Side-chain substitutions in a minibinder against antitoxin ParD1/3/4

The surface that the binder covered on antitoxin ParD1/3/4 from Maricaulis consisted mainly of two helical stretches and the loop between them. Each helix presented a strip of leucines bordered by charged side chains. All structures and binding effects described here were predicted by computation, not measured.

Target sequence: MSISLEKRWQIFVKEQVEQGRYKTEAEVVEDGLRLIAEREAKLAELRQSLEEALADPRRYTPEEVKAHLRQTAQRLVSDKI

Starting binder: SASLFSPSGLTEEELREIFEIAGEALESMSPGQLDEFLELLYEFFPSDEEKRRIIQALVDAVENGSFDFESAFRKQ

Each candidate was made from the baseline, the best design so far, and compared with it. Below, position numbers refer to the binder, while residues written like L46 belong to the target.

The first candidate changed S to D at position 28, P to L at position 31 and L to F at position 40. The loop serine had hydrogen-bonded to the backbone of D56 and R58, the proline had touched H68, and the leucine E45 and L46. It ranked far lower, with no reliable placement on the target. Aspartate may have been a poor partner for backbone carbonyls.

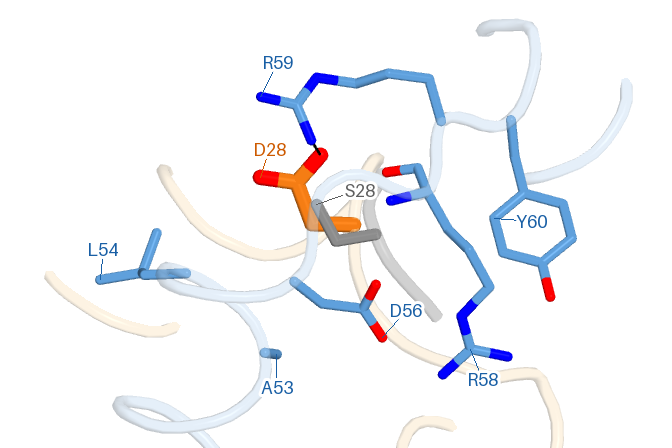
S to D at position 28 near target D56 and R58, with the old side chain gray, the new one orange and target residues blue. Dashes in these pictures mark polar contacts in a single prediction; the text follows the consensus of the predictions, so the two can differ.

Next came S to P at position 30, F to L at position 37 and V to A at position 59. The serine had grazed the target loop, while the phenylalanine lay against L46 and L50 and the valine against K66 and L69. This ranked far lower and gave no dependable complex. Smaller side chains may have left both target helices underpacked.

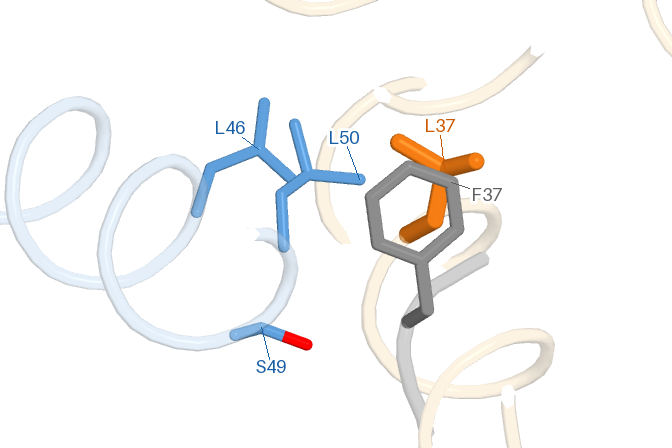
F to L at position 37, overlaid on the baseline pose, with target L46 and L50.

The third candidate combined L to I at position 26, L to I at position 38 and R to Q at position 52. Only position 38 had made substantial contact, with L69 and T72. Its rank was about unchanged. Isoleucine kept those contacts and at position 26 met V65, suggesting tolerance for similar aliphatic shapes.

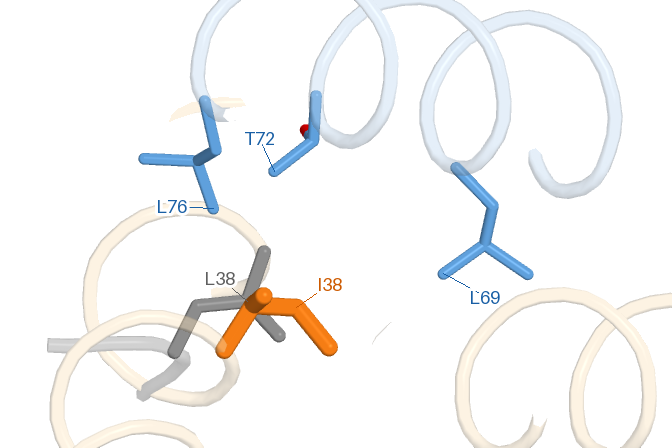
L to I at position 38, with target L69, T72 and L76.

Another changed E to I at position 14, S to I at position 30 and E to Q at position 63. The first glutamate had sat by E40 and L43, the serine near Y60, and the second glutamate in a salt bridge with K66. It ranked far lower and could not be placed confidently. Losing that bridge was one possible cause.

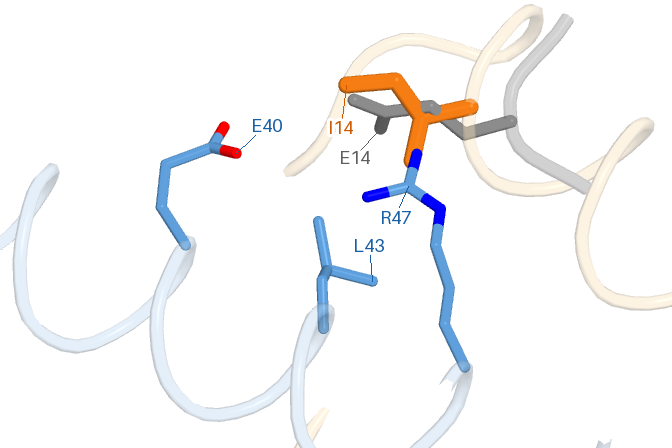
E to I at position 14, with target E40, L43 and R47.

L to Y at position 38, L to W at position 41 and V to L at position 62 enlarged residues that had rested on L69 and T72, on L46, and on P62, V65 and K66, respectively. The candidate ranked lower. Tyrosine traded L69 for L76, tryptophan made no stable contact, and leucine lost P62, so the extra bulk probably fitted poorly.

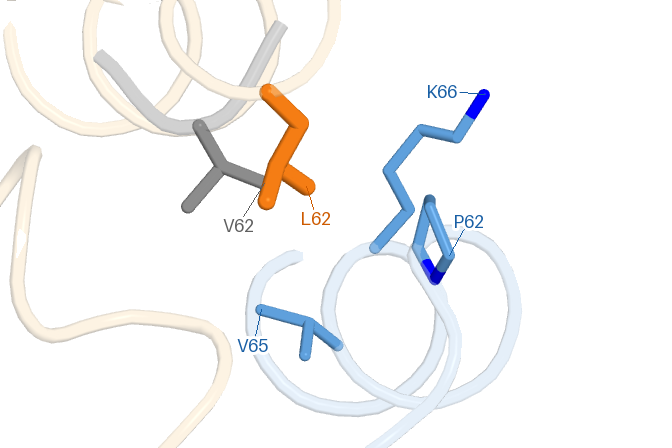
V to L at position 62, with target P62, V65 and K66.

Then came E to N at position 27 in the loop, with Q to K at position 33 and L to R at position 40 in helix 3. The glutamate had paired backbones with Y60, the glutamine had hydrogen-bonded to R58, and the leucine had touched E45 and L46. This ranked higher and became the baseline. Asparagine kept the backbone bond, lysine hydrogen-bonded to S49 and formed a salt bridge with E52, and arginine preserved the packing while bridging to E45. Matching the helix's acidic edge plausibly outweighed the hydrogen bonds lost at position 28, though no substitution was tested alone.

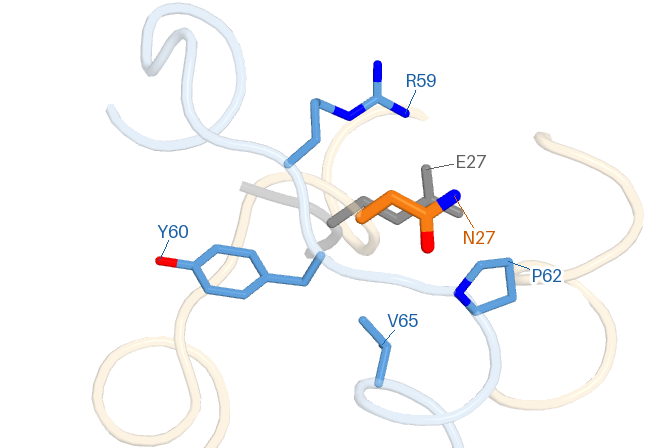
E to N at position 27, with target R59, Y60, P62 and V65.

The next substitutions were A to Q at position 22, L to M at position 58 and V to E at position 59. Alanine had brushed L50 and leucine L69, while valine had covered K66, L69 and R70. The result ranked lower. Despite a new salt bridge to R70, position 21 lost L54 and position 33 its hydrogen bonds to S49, which may have mattered more.

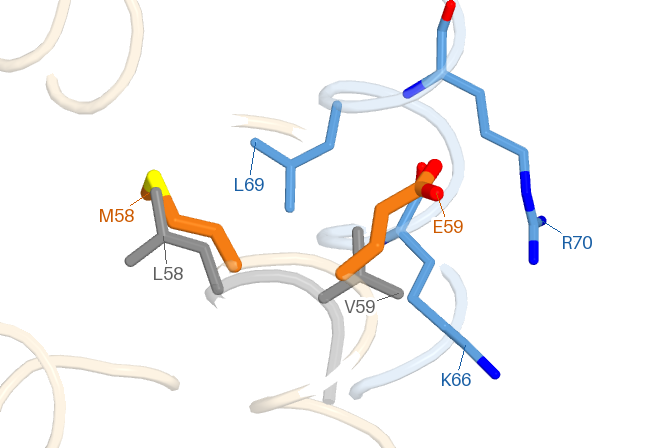
V to E at position 59 and L to M at position 58, with target K66, L69 and R70.

E to R at position 24 and A to G at position 25 altered two neighbours of L54, while F to Y at position 37 altered the ring on L46 and L50. The candidate ranked far lower. Tyrosine retained both leucines, but the binder's helix 2 lost packing on L50 and L54. Glycine may have loosened that helix, or the hydroxyl may have been costly to bury.

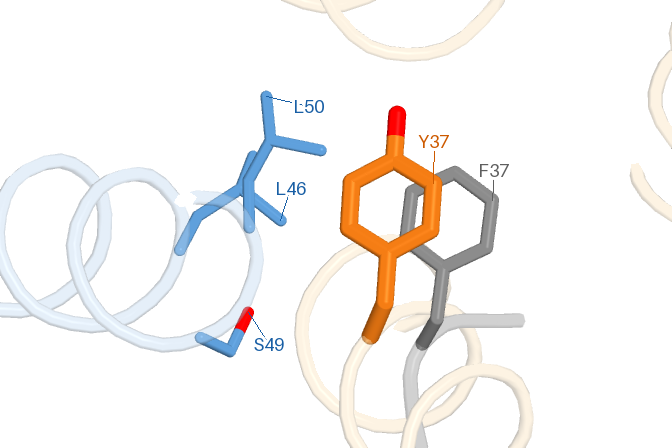
F to Y at position 37, with target L46, S49 and L50.

Another candidate carried E to D at position 36, F to M at position 44 and L to A at position 58. The phenylalanine had spanned K42, L43 and L46, whereas the others only skimmed S49 and L69. It ranked far lower, with no trustworthy pose. Removing hydrophobic bulk could have harmed the interface or the binder's own core.

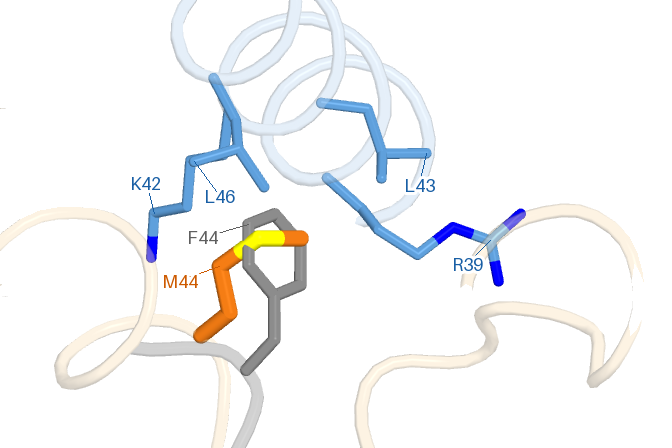
F to M at position 44, with target K42, L43 and L46.

N to V at position 27 came with D to W at position 48 and R to L at position 52. Asparagine had paired backbones with Y60, aspartate had met V77 and bridged to K80, and arginine had lacked a steady partner. The ranking stayed about level. Leucine's new packing on A73, L76 and V77 perhaps offset the lost bridge, and the Y60 backbone bond passed to position 28.

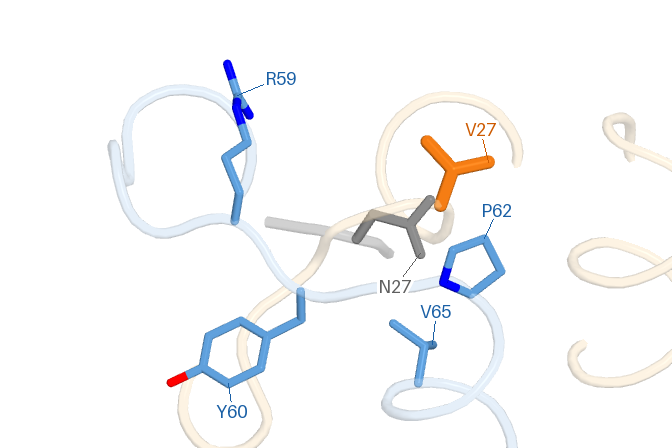
N to V at position 27, with target Y60, P62 and V65.

I to H at position 21, S to V at position 30 and E to G at position 63 followed. Isoleucine had lain on L50 and L54, serine on Y60, and glutamate had paired with K66. This design ranked far lower. Histidine hardly reached L50 and glycine offered K66 nothing, so both nonpolar packing and charge pairing probably suffered.

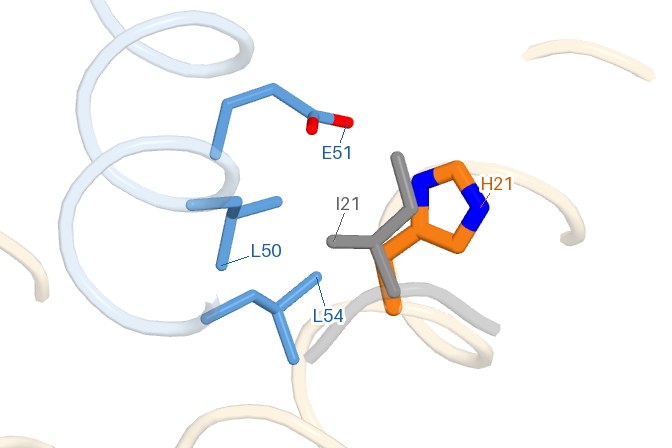
I to H at position 21, with target L50, E51 and L54.

Within helix 3, the next candidate changed D to A at position 35, E to Q at position 39 and Y to F at position 42. Aspartate had bonded to H68, T72 and R75, glutamate had grazed R75, and tyrosine had touched L76. It ranked higher, and all three substitutions entered the baseline. Alanine gave up the polar bonds, while glutamine and phenylalanine both lay against L76. A less polar face may have suited that leucine and cost less to strip of water.

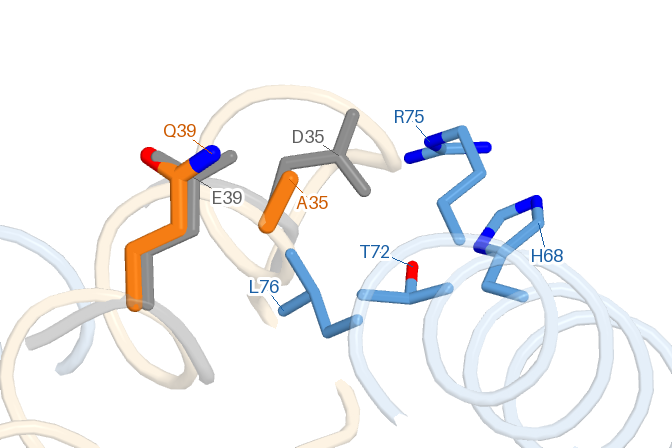
D to A at position 35 and E to Q at position 39, with target H68, T72, R75 and L76.

N to M at position 27, S to N at position 28 and K to Q at position 33 replaced residues bonded to Y60, to A53, and to S49 and E52, respectively. The candidate ranked lower. The loop gained contacts, but the salt bridges to both E52 and E45 disappeared, supporting the idea that the acidic edge mattered.

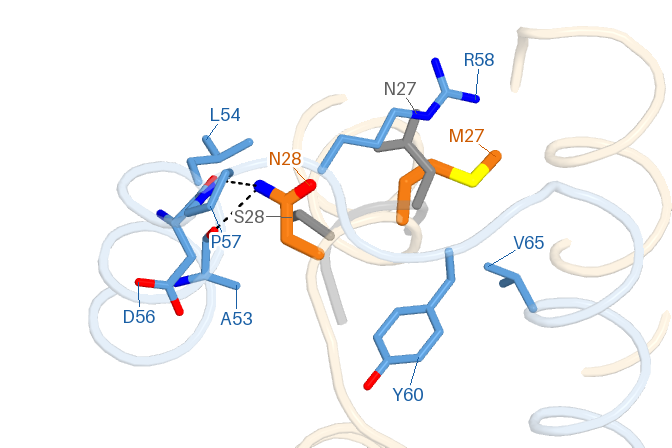
S to N at position 28 and N to M at position 27, with target A53, D56, R58 and Y60.

Next were S to F at position 28, S to R at position 30 and Q to F at position 39. The old residues had, in turn, bonded to the A53 backbone, skimmed R58 and Y60, and touched L76. This ranked far lower. The ring at position 28 reached L54 while positions 21 and 24 lost it, suggesting that it displaced helix 2.

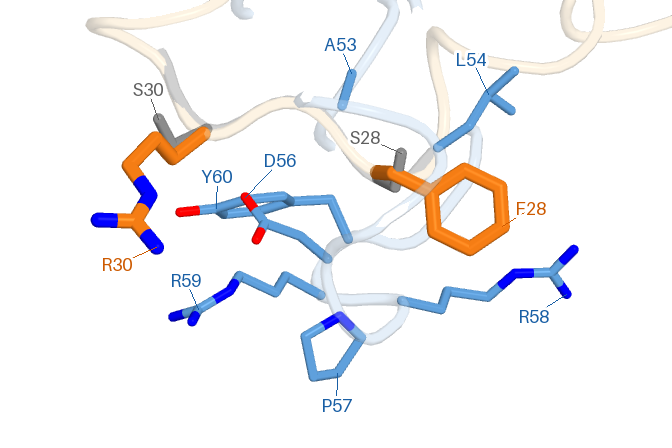
S to F at position 28 and S to R at position 30, with target A53, L54 and Y60.

G to K at position 9, P to D at position 31 and L to T at position 34 involved a backbone bond to R39 and packing around H68 and L69. The candidate ranked about the same as the baseline. Those contacts survived, and aspartate added a salt bridge to R75 that brought no evident net gain.

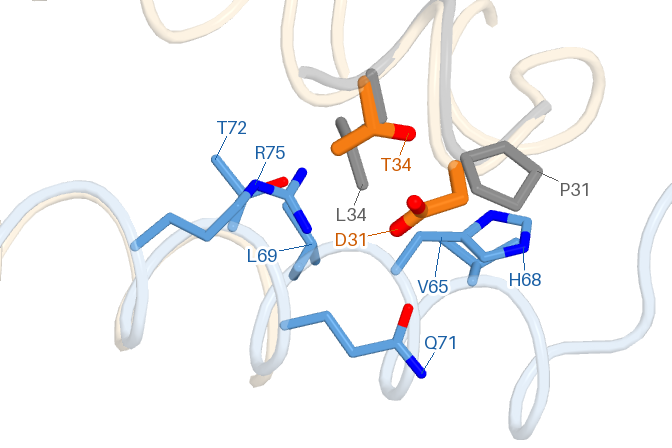
L to T at position 34 and P to D at position 31, with target H68, L69 and R75.

Another changed L to R at position 41, R to T at position 52 and E to I at position 63. Leucine had rested on L46, arginine had engaged V77 and S78, and glutamate had bridged to K66. It ranked far lower, and no convincing complex emerged. A charge against L46 or the missing bridge could have been responsible.

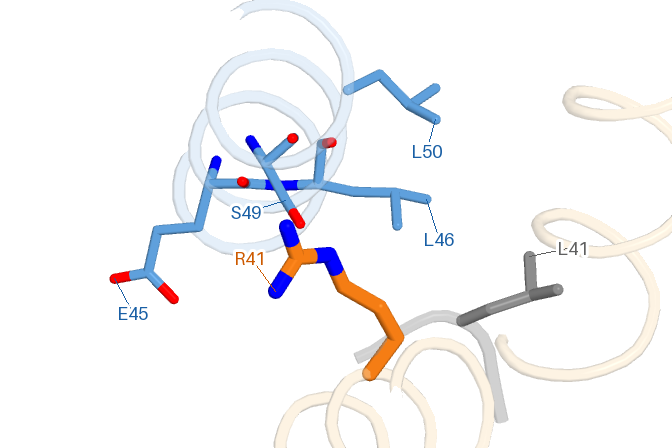
L to R at position 41, overlaid on the baseline pose, with target E45, L46 and L50.

S to N at position 28 returned with E to Q at position 36 and L to V at position 38. Serine had bonded to A53, glutamate had sat near the like-charged E52, and leucine had touched T72. The combination ranked lower. Asparagine added hydrogen bonds to D56 and R59, but the lysine at position 33 lost S49 and A53, perhaps because the loop shifted.

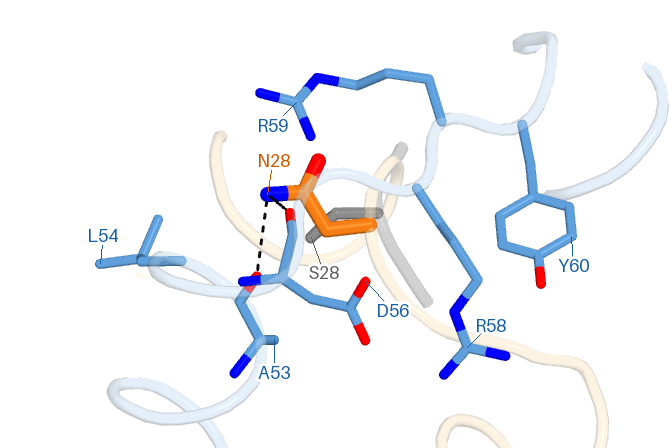
S to N at position 28, with target A53, D56 and R59.

I to W at position 18 was joined by A to P at position 35 and E to P at position 43. Isoleucine had nestled among L43, L46 and L50, alanine had made only glancing contacts, and glutamate had bridged to K42. The candidate ranked far lower and had no reliable pose. The prolines probably disrupted helix 3, and tryptophan may have been too large.

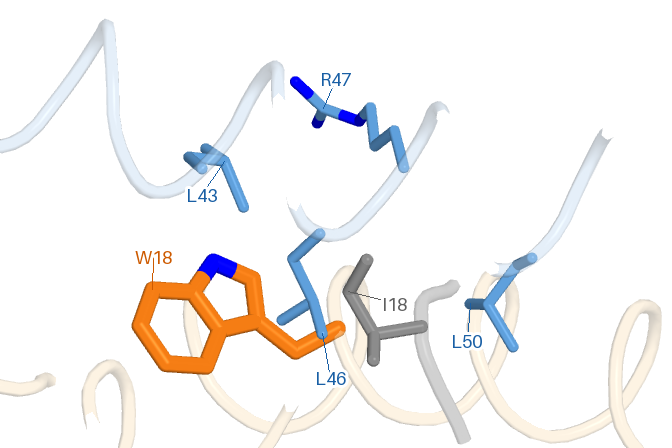
I to W at position 18, overlaid on the baseline pose, with target L43, L46 and L50.

The best design overall carried E to N at position 27, Q to K at position 33, D to A at position 35, E to Q at position 39, L to R at position 40 and Y to F at position 42. It ranked far higher than the start, with a confidently predicted interface.

Final binder: SASLFSPSGLTEEELREIFEIAGEALNSMSPGKLAEFLQRLFEFFPSDEEKRRIIQALVDAVENGSFDFESAFRKQ

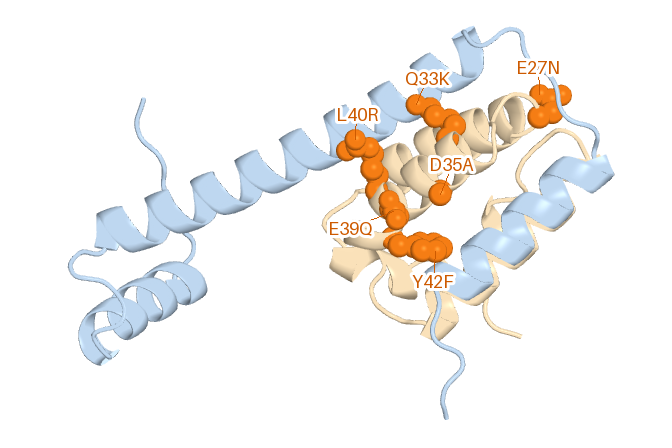
The final complex, with the target pale blue, the binder pale orange and substituted side chains as orange spheres.

The predictions favored closely fitted hydrophobic side chains over L43, L46, L50 and L54: isoleucine at positions 18 and 21, phenylalanine at 37 and 44, and leucine at 41. Along the other target helix they favored aliphatic residues at 55, 58, 59 and 62, and uncharged ones at 35, 39 and 42. Around this core they favored complementary charge, with long basic side chains at 33 and 40 facing E52 and E45 and glutamate at 63 facing K66, while the loop kept a small serine at 28 and a backbone bond to Y60. Because substitutions always came in groups, individual preferences remained inferences. The changes to avoid appeared to be enlarging, shrinking or charging the hydrophobic core, putting proline or glycine into helices, and gaining loop contacts at the expense of those along the helices.